# A nanobody against a bacterial DUF5615 domain

The site on this bacterial DUF5615 domain-containing protein posed a problem of mixed chemistry. Its mostly helical surface set leucines and isoleucines beside charged side chains, so a binder had to cover hydrophobic groups without stranding charges away from water or a partner. All structures and binding outcomes here were computed, and none was measured.

Target sequence: MKLLLDQGLPRSTAILLRELGIDTIHIGEIGLSEAEDTEIIKMAREEGRVVVTLDADFHTLLALDEATFPSVIRIRIERLRAPALTELLLKVIDECEEELQQGAAVTIEPSRIRIRRLPLLPDV

Starting nanobody: QLQLVESGGGLVQAGGSMRLSCAASGSIIDSTMGWHRQAPGKQRELVAAILSDLARYDDSVKGRFTISRDNTKNTVYLQMNSLKVEDTAVYYCARINAHDADRKYWGQGTQVTVSS

Predicted structure:
């Protein structure tokens, strides 16, 4: 599984994850820290990367396009330091690997993990 | 400067067991600790890594090797069971700290030789 960490996440989390054998890049490491979310989605899709982010904009963009990829992990837990964030992501990957590989929007809250299969469909 | 000293390597028959130790000169609490190996003519490869109590393994060693840590002794262990000739390599301990993630520290290595 390959990850792409958005600008709001620590660069050191990407380094820790790589040392744990997970192919991870941080958007700032490839000079795209000012890229628009649509450009990030396109690159992640082309490279088969799961996007990890703090904000809701990726979920919104995926819904508007009815996209099936990339998968997105949104973290709604505040002020995690890099070791704790790394531990969290390891647990999420282990628990949600099949869904993330098939196309999912995952939201991580302090008390639960929410998983929605892509594409994100409008309420009926 | 953090120093890492590996020990426990040597010669063992295929099917045997061996335990490697890596003693750090300072705290390993906020660090990812790992074991890497390098066989002759090959690139150094990750074997196992641990952060806190969460361990990950290369597929070639899953179910045979176990990484563990003792934070009070600043020591990381690699228990190697059901050893195969292809496990023959120099094994290196490595450390990356979240507070200085640009620096990766390496031990000097310990030779493991598995004979058939």

Numbering is sequential along each chain, with no antibody scheme. Residues belong to the nanobody unless marked as the target's. Each mutant was made from, and compared with, the incumbent, meaning the best design up to that point.

## CDR3 and CDR1 around target L16, E19 and P83

The binder with I96V was predicted to be a far stronger hit than the start, and became the incumbent. In CDR3, isoleucine had touched target I15 and E19, whereas valine kept only E19. Elsewhere, D30 gained contact with target P83, and framework H36 lost its hydrogen bond to target E19. The shorter side chain may have let the loops settle better, though the contacts did not clearly explain so large a gain.

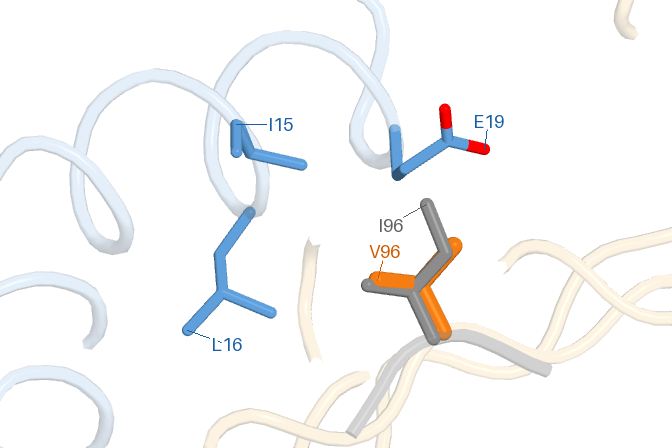
I96V near target I15, L16 and E19, with the old side chain gray, the new one orange and target residues blue. These views use one predicted model apiece and draw its polar contacts as dashes; the text goes by what most predictions agree on, which may be fewer bonds.

The read on A98V was a probable gain in predicted affinity, and it was carried forward. Alanine at this CDR3 position had reached only target P83, while valine also met target L16. Bridging two nonpolar side chains plausibly outweighed the loss of the contact between D30 and target P83.

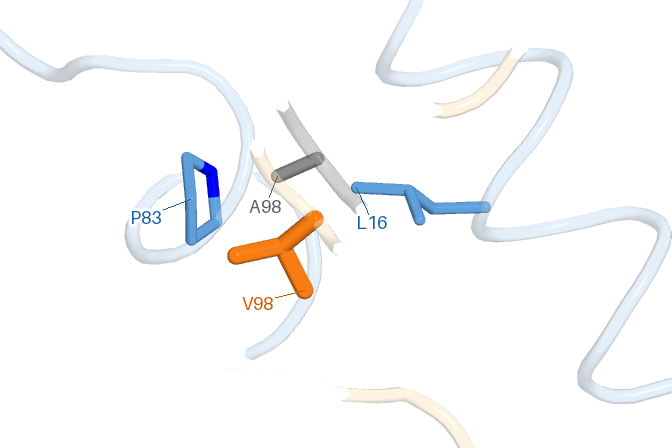
A98V with target L16 and P83.

The computed verdict on V96Y was greatly reduced binding. Valine had rested against target E19, but the tyrosine mutant could not be placed reliably on the target. A position that favored valine over isoleucine probably lacked room for a ring.

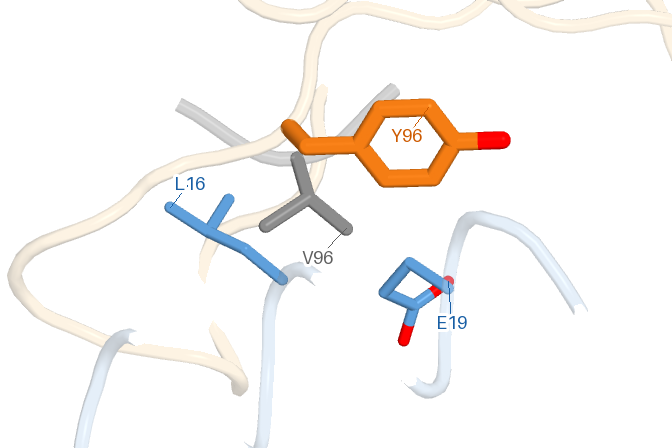
V96Y with target L16 and E19.

Predicted binding with T32R worsened sharply. The CDR1 threonine had lain against target E19 and L20, and with arginine no dependable complex emerged. Although arginine can pair with glutamate, it was probably too long for this space.

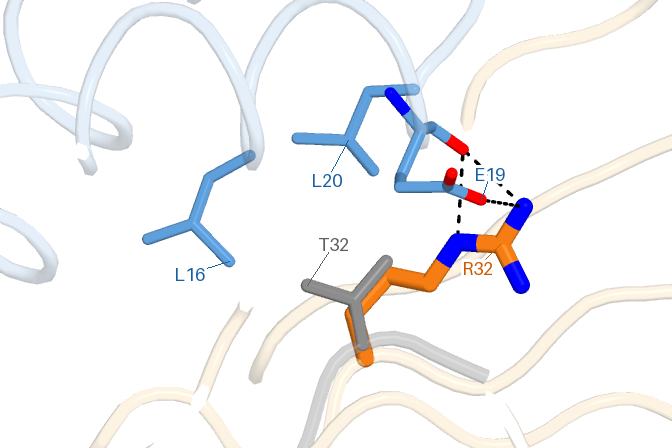
T32R with target L16, E19 and L20.

The V98W mutant was modelled as a far weaker hit than the incumbent. Tryptophan retained valine's contacts with target L16 and P83 and added target R81 and A82. Touching more residues did not help, perhaps because accommodating the indole strained the loop.

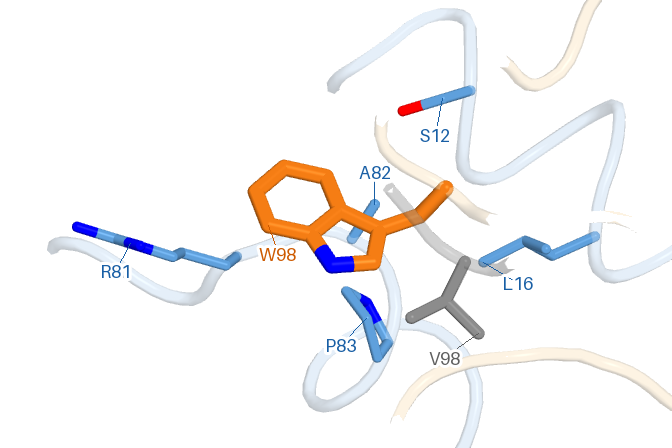
V98W with target S12, L16, R81, A82 and P83.

## CDR2 around target L20 and D94

For I50L, the prediction was probably no real difference in affinity, and I50 stayed. Both isomers only grazed target L20, so moving the branch presumably changed little at the interface.

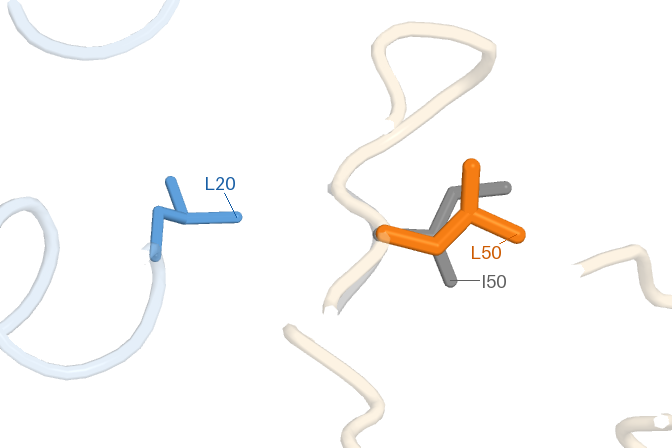
I50L with target L20.

The verdict on R56K was reduced binding in the model. Lysine preserved the salt bridge to target D94 and the contacts with target L20 and L90. It lost arginine's contact with target I22 and its hydrogen bond to the backbone of target L20, suggesting that the broad guanidinium group supplied more than charge.

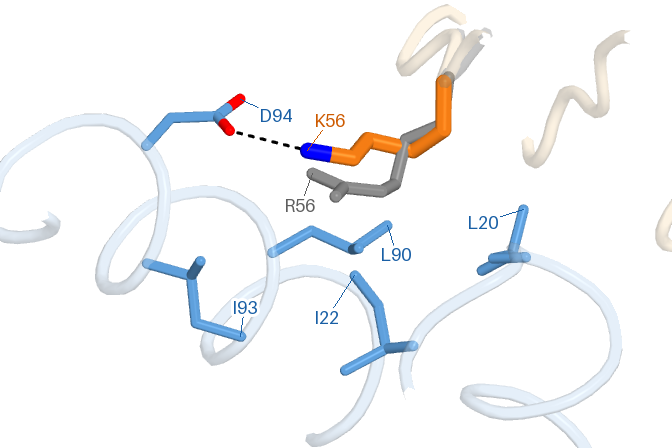
R56K with target L20, I22, L90, I93 and D94.

## Along CDR3

Computed binding with V96N worsened greatly. Asparagine touched target E19 just as valine had, so the contacts alone gave no explanation. As the two are similar in size, the likely cost was taking a polar amide out of water without a compensating hydrogen bond.

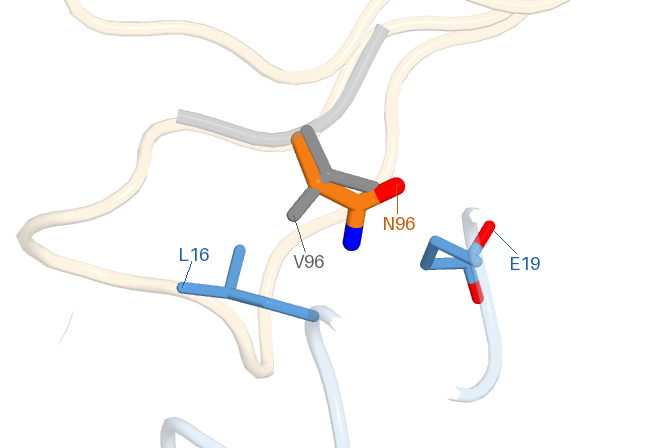
V96N with target L16 and E19.

The binder with K104E was predicted to be a much weaker hit than the incumbent. Lysine had leaned on target E19 and formed a salt bridge with it, whereas the mutant had no trustworthy bound arrangement. Reversing the charge presumably turned attraction into repulsion.

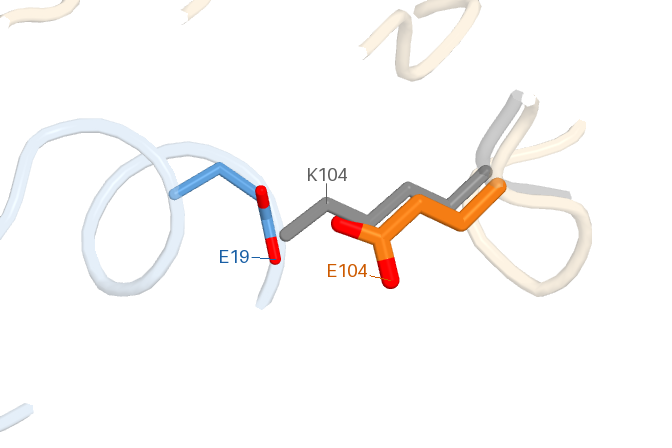
K104E with target E19.

The read on D102Y was probably a large loss in modelled affinity. Aspartate had only brushed target I15. Tyrosine lay against target S12 and I15 and hydrogen-bonded to that serine, but A101 lost its contact with target I15. The ring may have made its contacts by displacing the neighboring part of the loop.

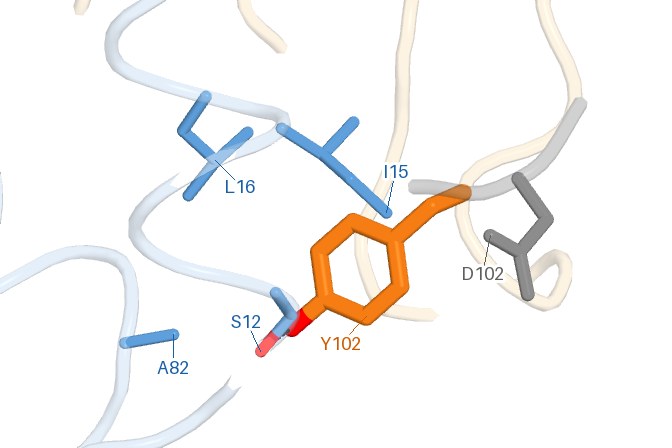
D102Y with target S12, I15, L16 and A82.

The predicted verdict on H99S was reduced binding. Histidine had skimmed target P83, and serine made no persistent contact. So marginal a contact hardly explained the loss, and histidine may also have helped to shape CDR3.

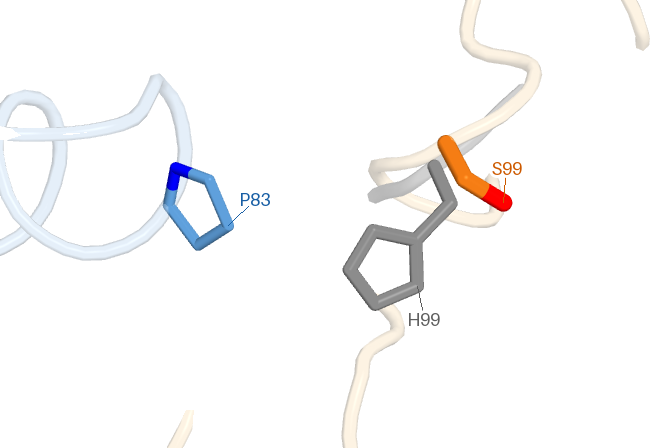
H99S with target P83.

## CDR2 between target L20 and E87

Modelled binding with L51M held, and the incumbent stayed. Methionine kept leucine's contacts with target L20, T86 and E87 and also reached target P83, while S52 gained a hydrogen bond to target E87. The cost of ordering a more flexible side chain may have offset these additions.

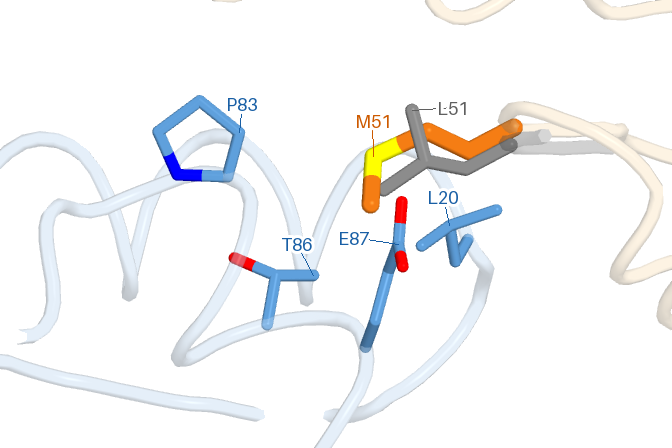
L51M with target L20, P83, T86 and E87.

The L51Y mutant was computed to be a weaker hit than the incumbent. Tyrosine still met target L20 and E87 but lost target T86. A rigid ring apparently followed this surface less well than leucine or methionine.

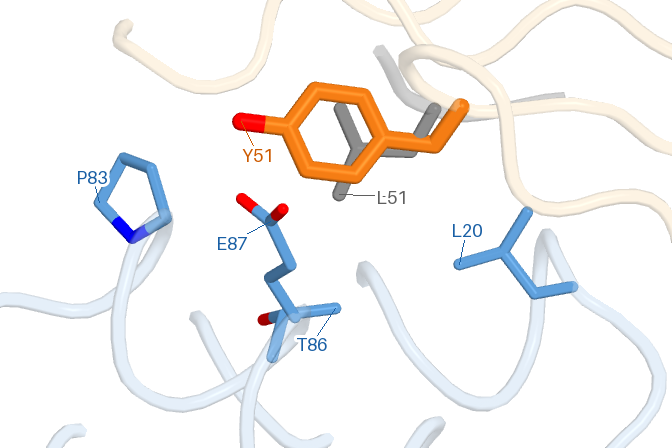
L51Y with target L20, P83, T86 and E87.

I50M probably made no real difference to predicted affinity, and was not kept. Like isoleucine and leucine, methionine made only glancing contact with target L20. The hydrogen bond from S52 to target E87 appeared again, still without evident benefit.

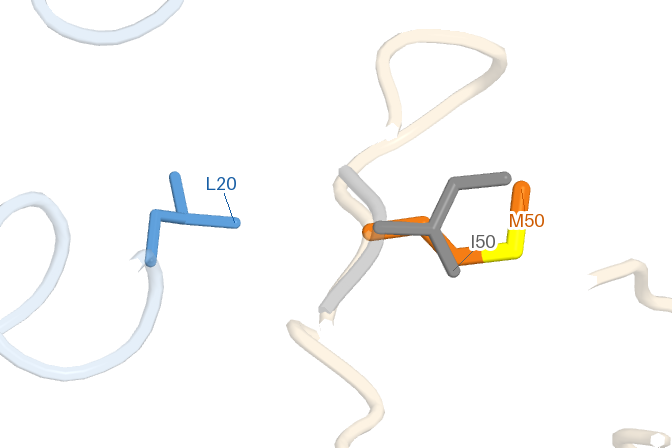
I50M with target L20.

The modelled verdict on A49W was severely reduced binding. Alanine's methyl group had sat directly against target L20, and tryptophan left the binding geometry uncertain. Its bulk probably held the two surfaces apart.

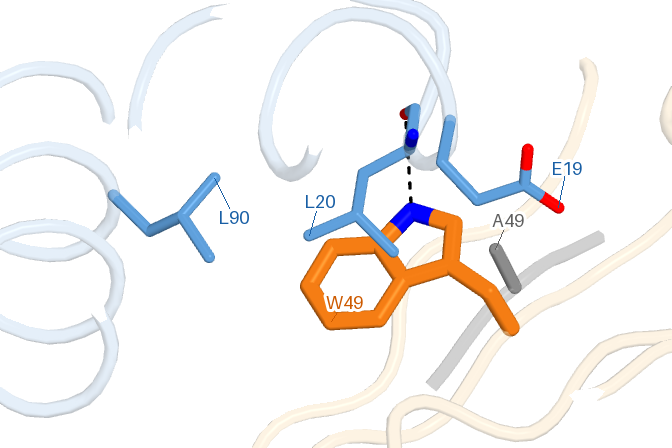
A49W with target E19, L20 and L90.

## CDR1 and CDR2 across the target's leucines

Predicted binding with T32I improved, and this mutant became the incumbent. Isoleucine kept threonine's contacts with target E19 and L20 and added target L16. It is also beta-branched but wholly nonpolar, which plausibly suited the two leucines without arginine's length or charge. The hydrogen bond from S52 to target E87 formed as well, though it had earlier accompanied neutral outcomes.

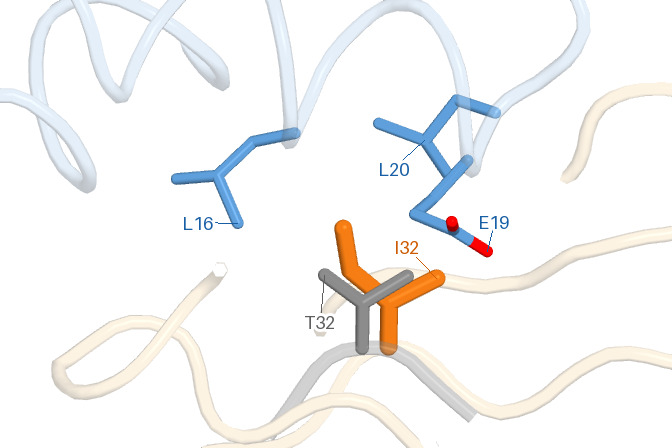
T32I with target L16, E19 and L20.

The binder with L54W was predicted to be a hit comparable to the new incumbent, and L54 stayed. Leucine in CDR2 had touched target E87, L90 and K91, while tryptophan exchanged target E87 for target D94. S52 lost its hydrogen bond to target E87, and R56 its salt bridge to target D94. Packing by the ring may have balanced those losses.

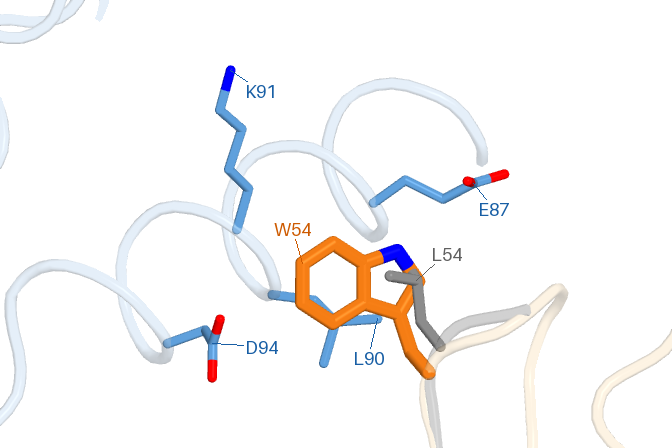
L54W with target E87, L90, K91 and D94.

The read on A49F was probably a large loss in computed affinity. Where alanine had fitted against target L20, phenylalanine yielded no convincing complex. Together with the tryptophan result, this suggested too little space for an aromatic side chain.

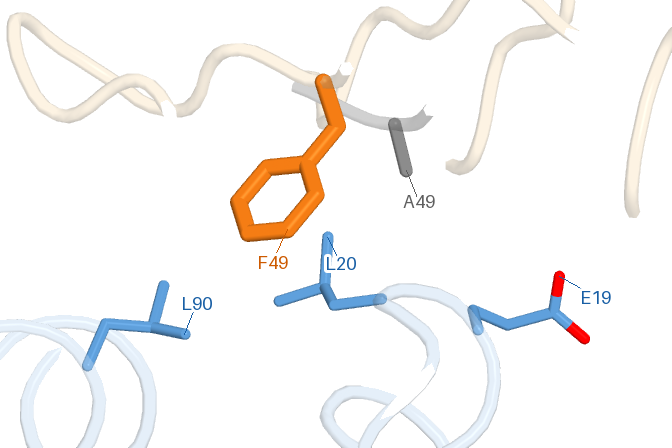
A49F with target E19, L20 and L90.

## The whole interface

The best design overall was T32I+I96V+A98V. It was predicted to bind far better than the start, and its interface was modelled with confidence.

Final nanobody: QLQLVESGGGLVQAGGSMRLSCAASGSIIDSIMGWHRQAPGKQRELVAAILSDLARYDDSVKGRFTISRDNTKNTVYLQMNSLKVEDTAVYYCARVNVHDADRKYWGQGTQVTVSS

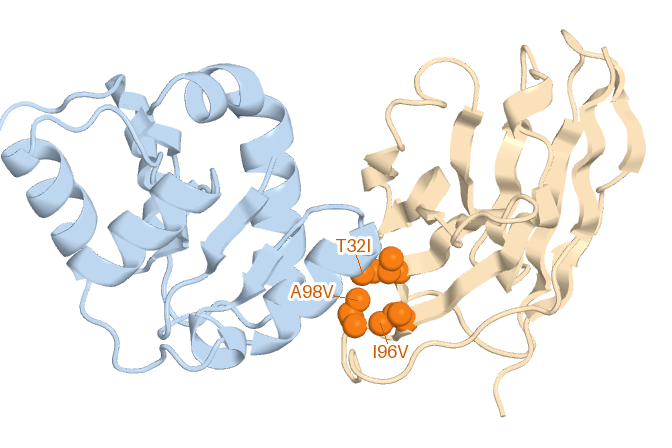
The final complex, with the target pale blue, the nanobody pale orange and the side chains of T32I+I96V+A98V as orange spheres.

The predictions favored compact nonpolar side chains over target L16, E19, L20 and P83: isoleucine at binder position 32, valine at 96 and 98, and alanine at 49. Leucine or methionine suited 51, leucine or tryptophan suited 54, and the peripheral position 50 tolerated isoleucine, leucine and methionine alike. They also favored positive partners for two target acids, with K104 facing target E19 and arginine, in preference to lysine, at 56 facing target D94.

The changes to avoid, on these predictions, were aromatic rings at 49, 51, 96, 98 and 102, arginine at 32, asparagine at 96, serine in place of H99, and a negative charge at 104. Matching each side chain's size and polarity to its place appeared to matter more than adding contacts.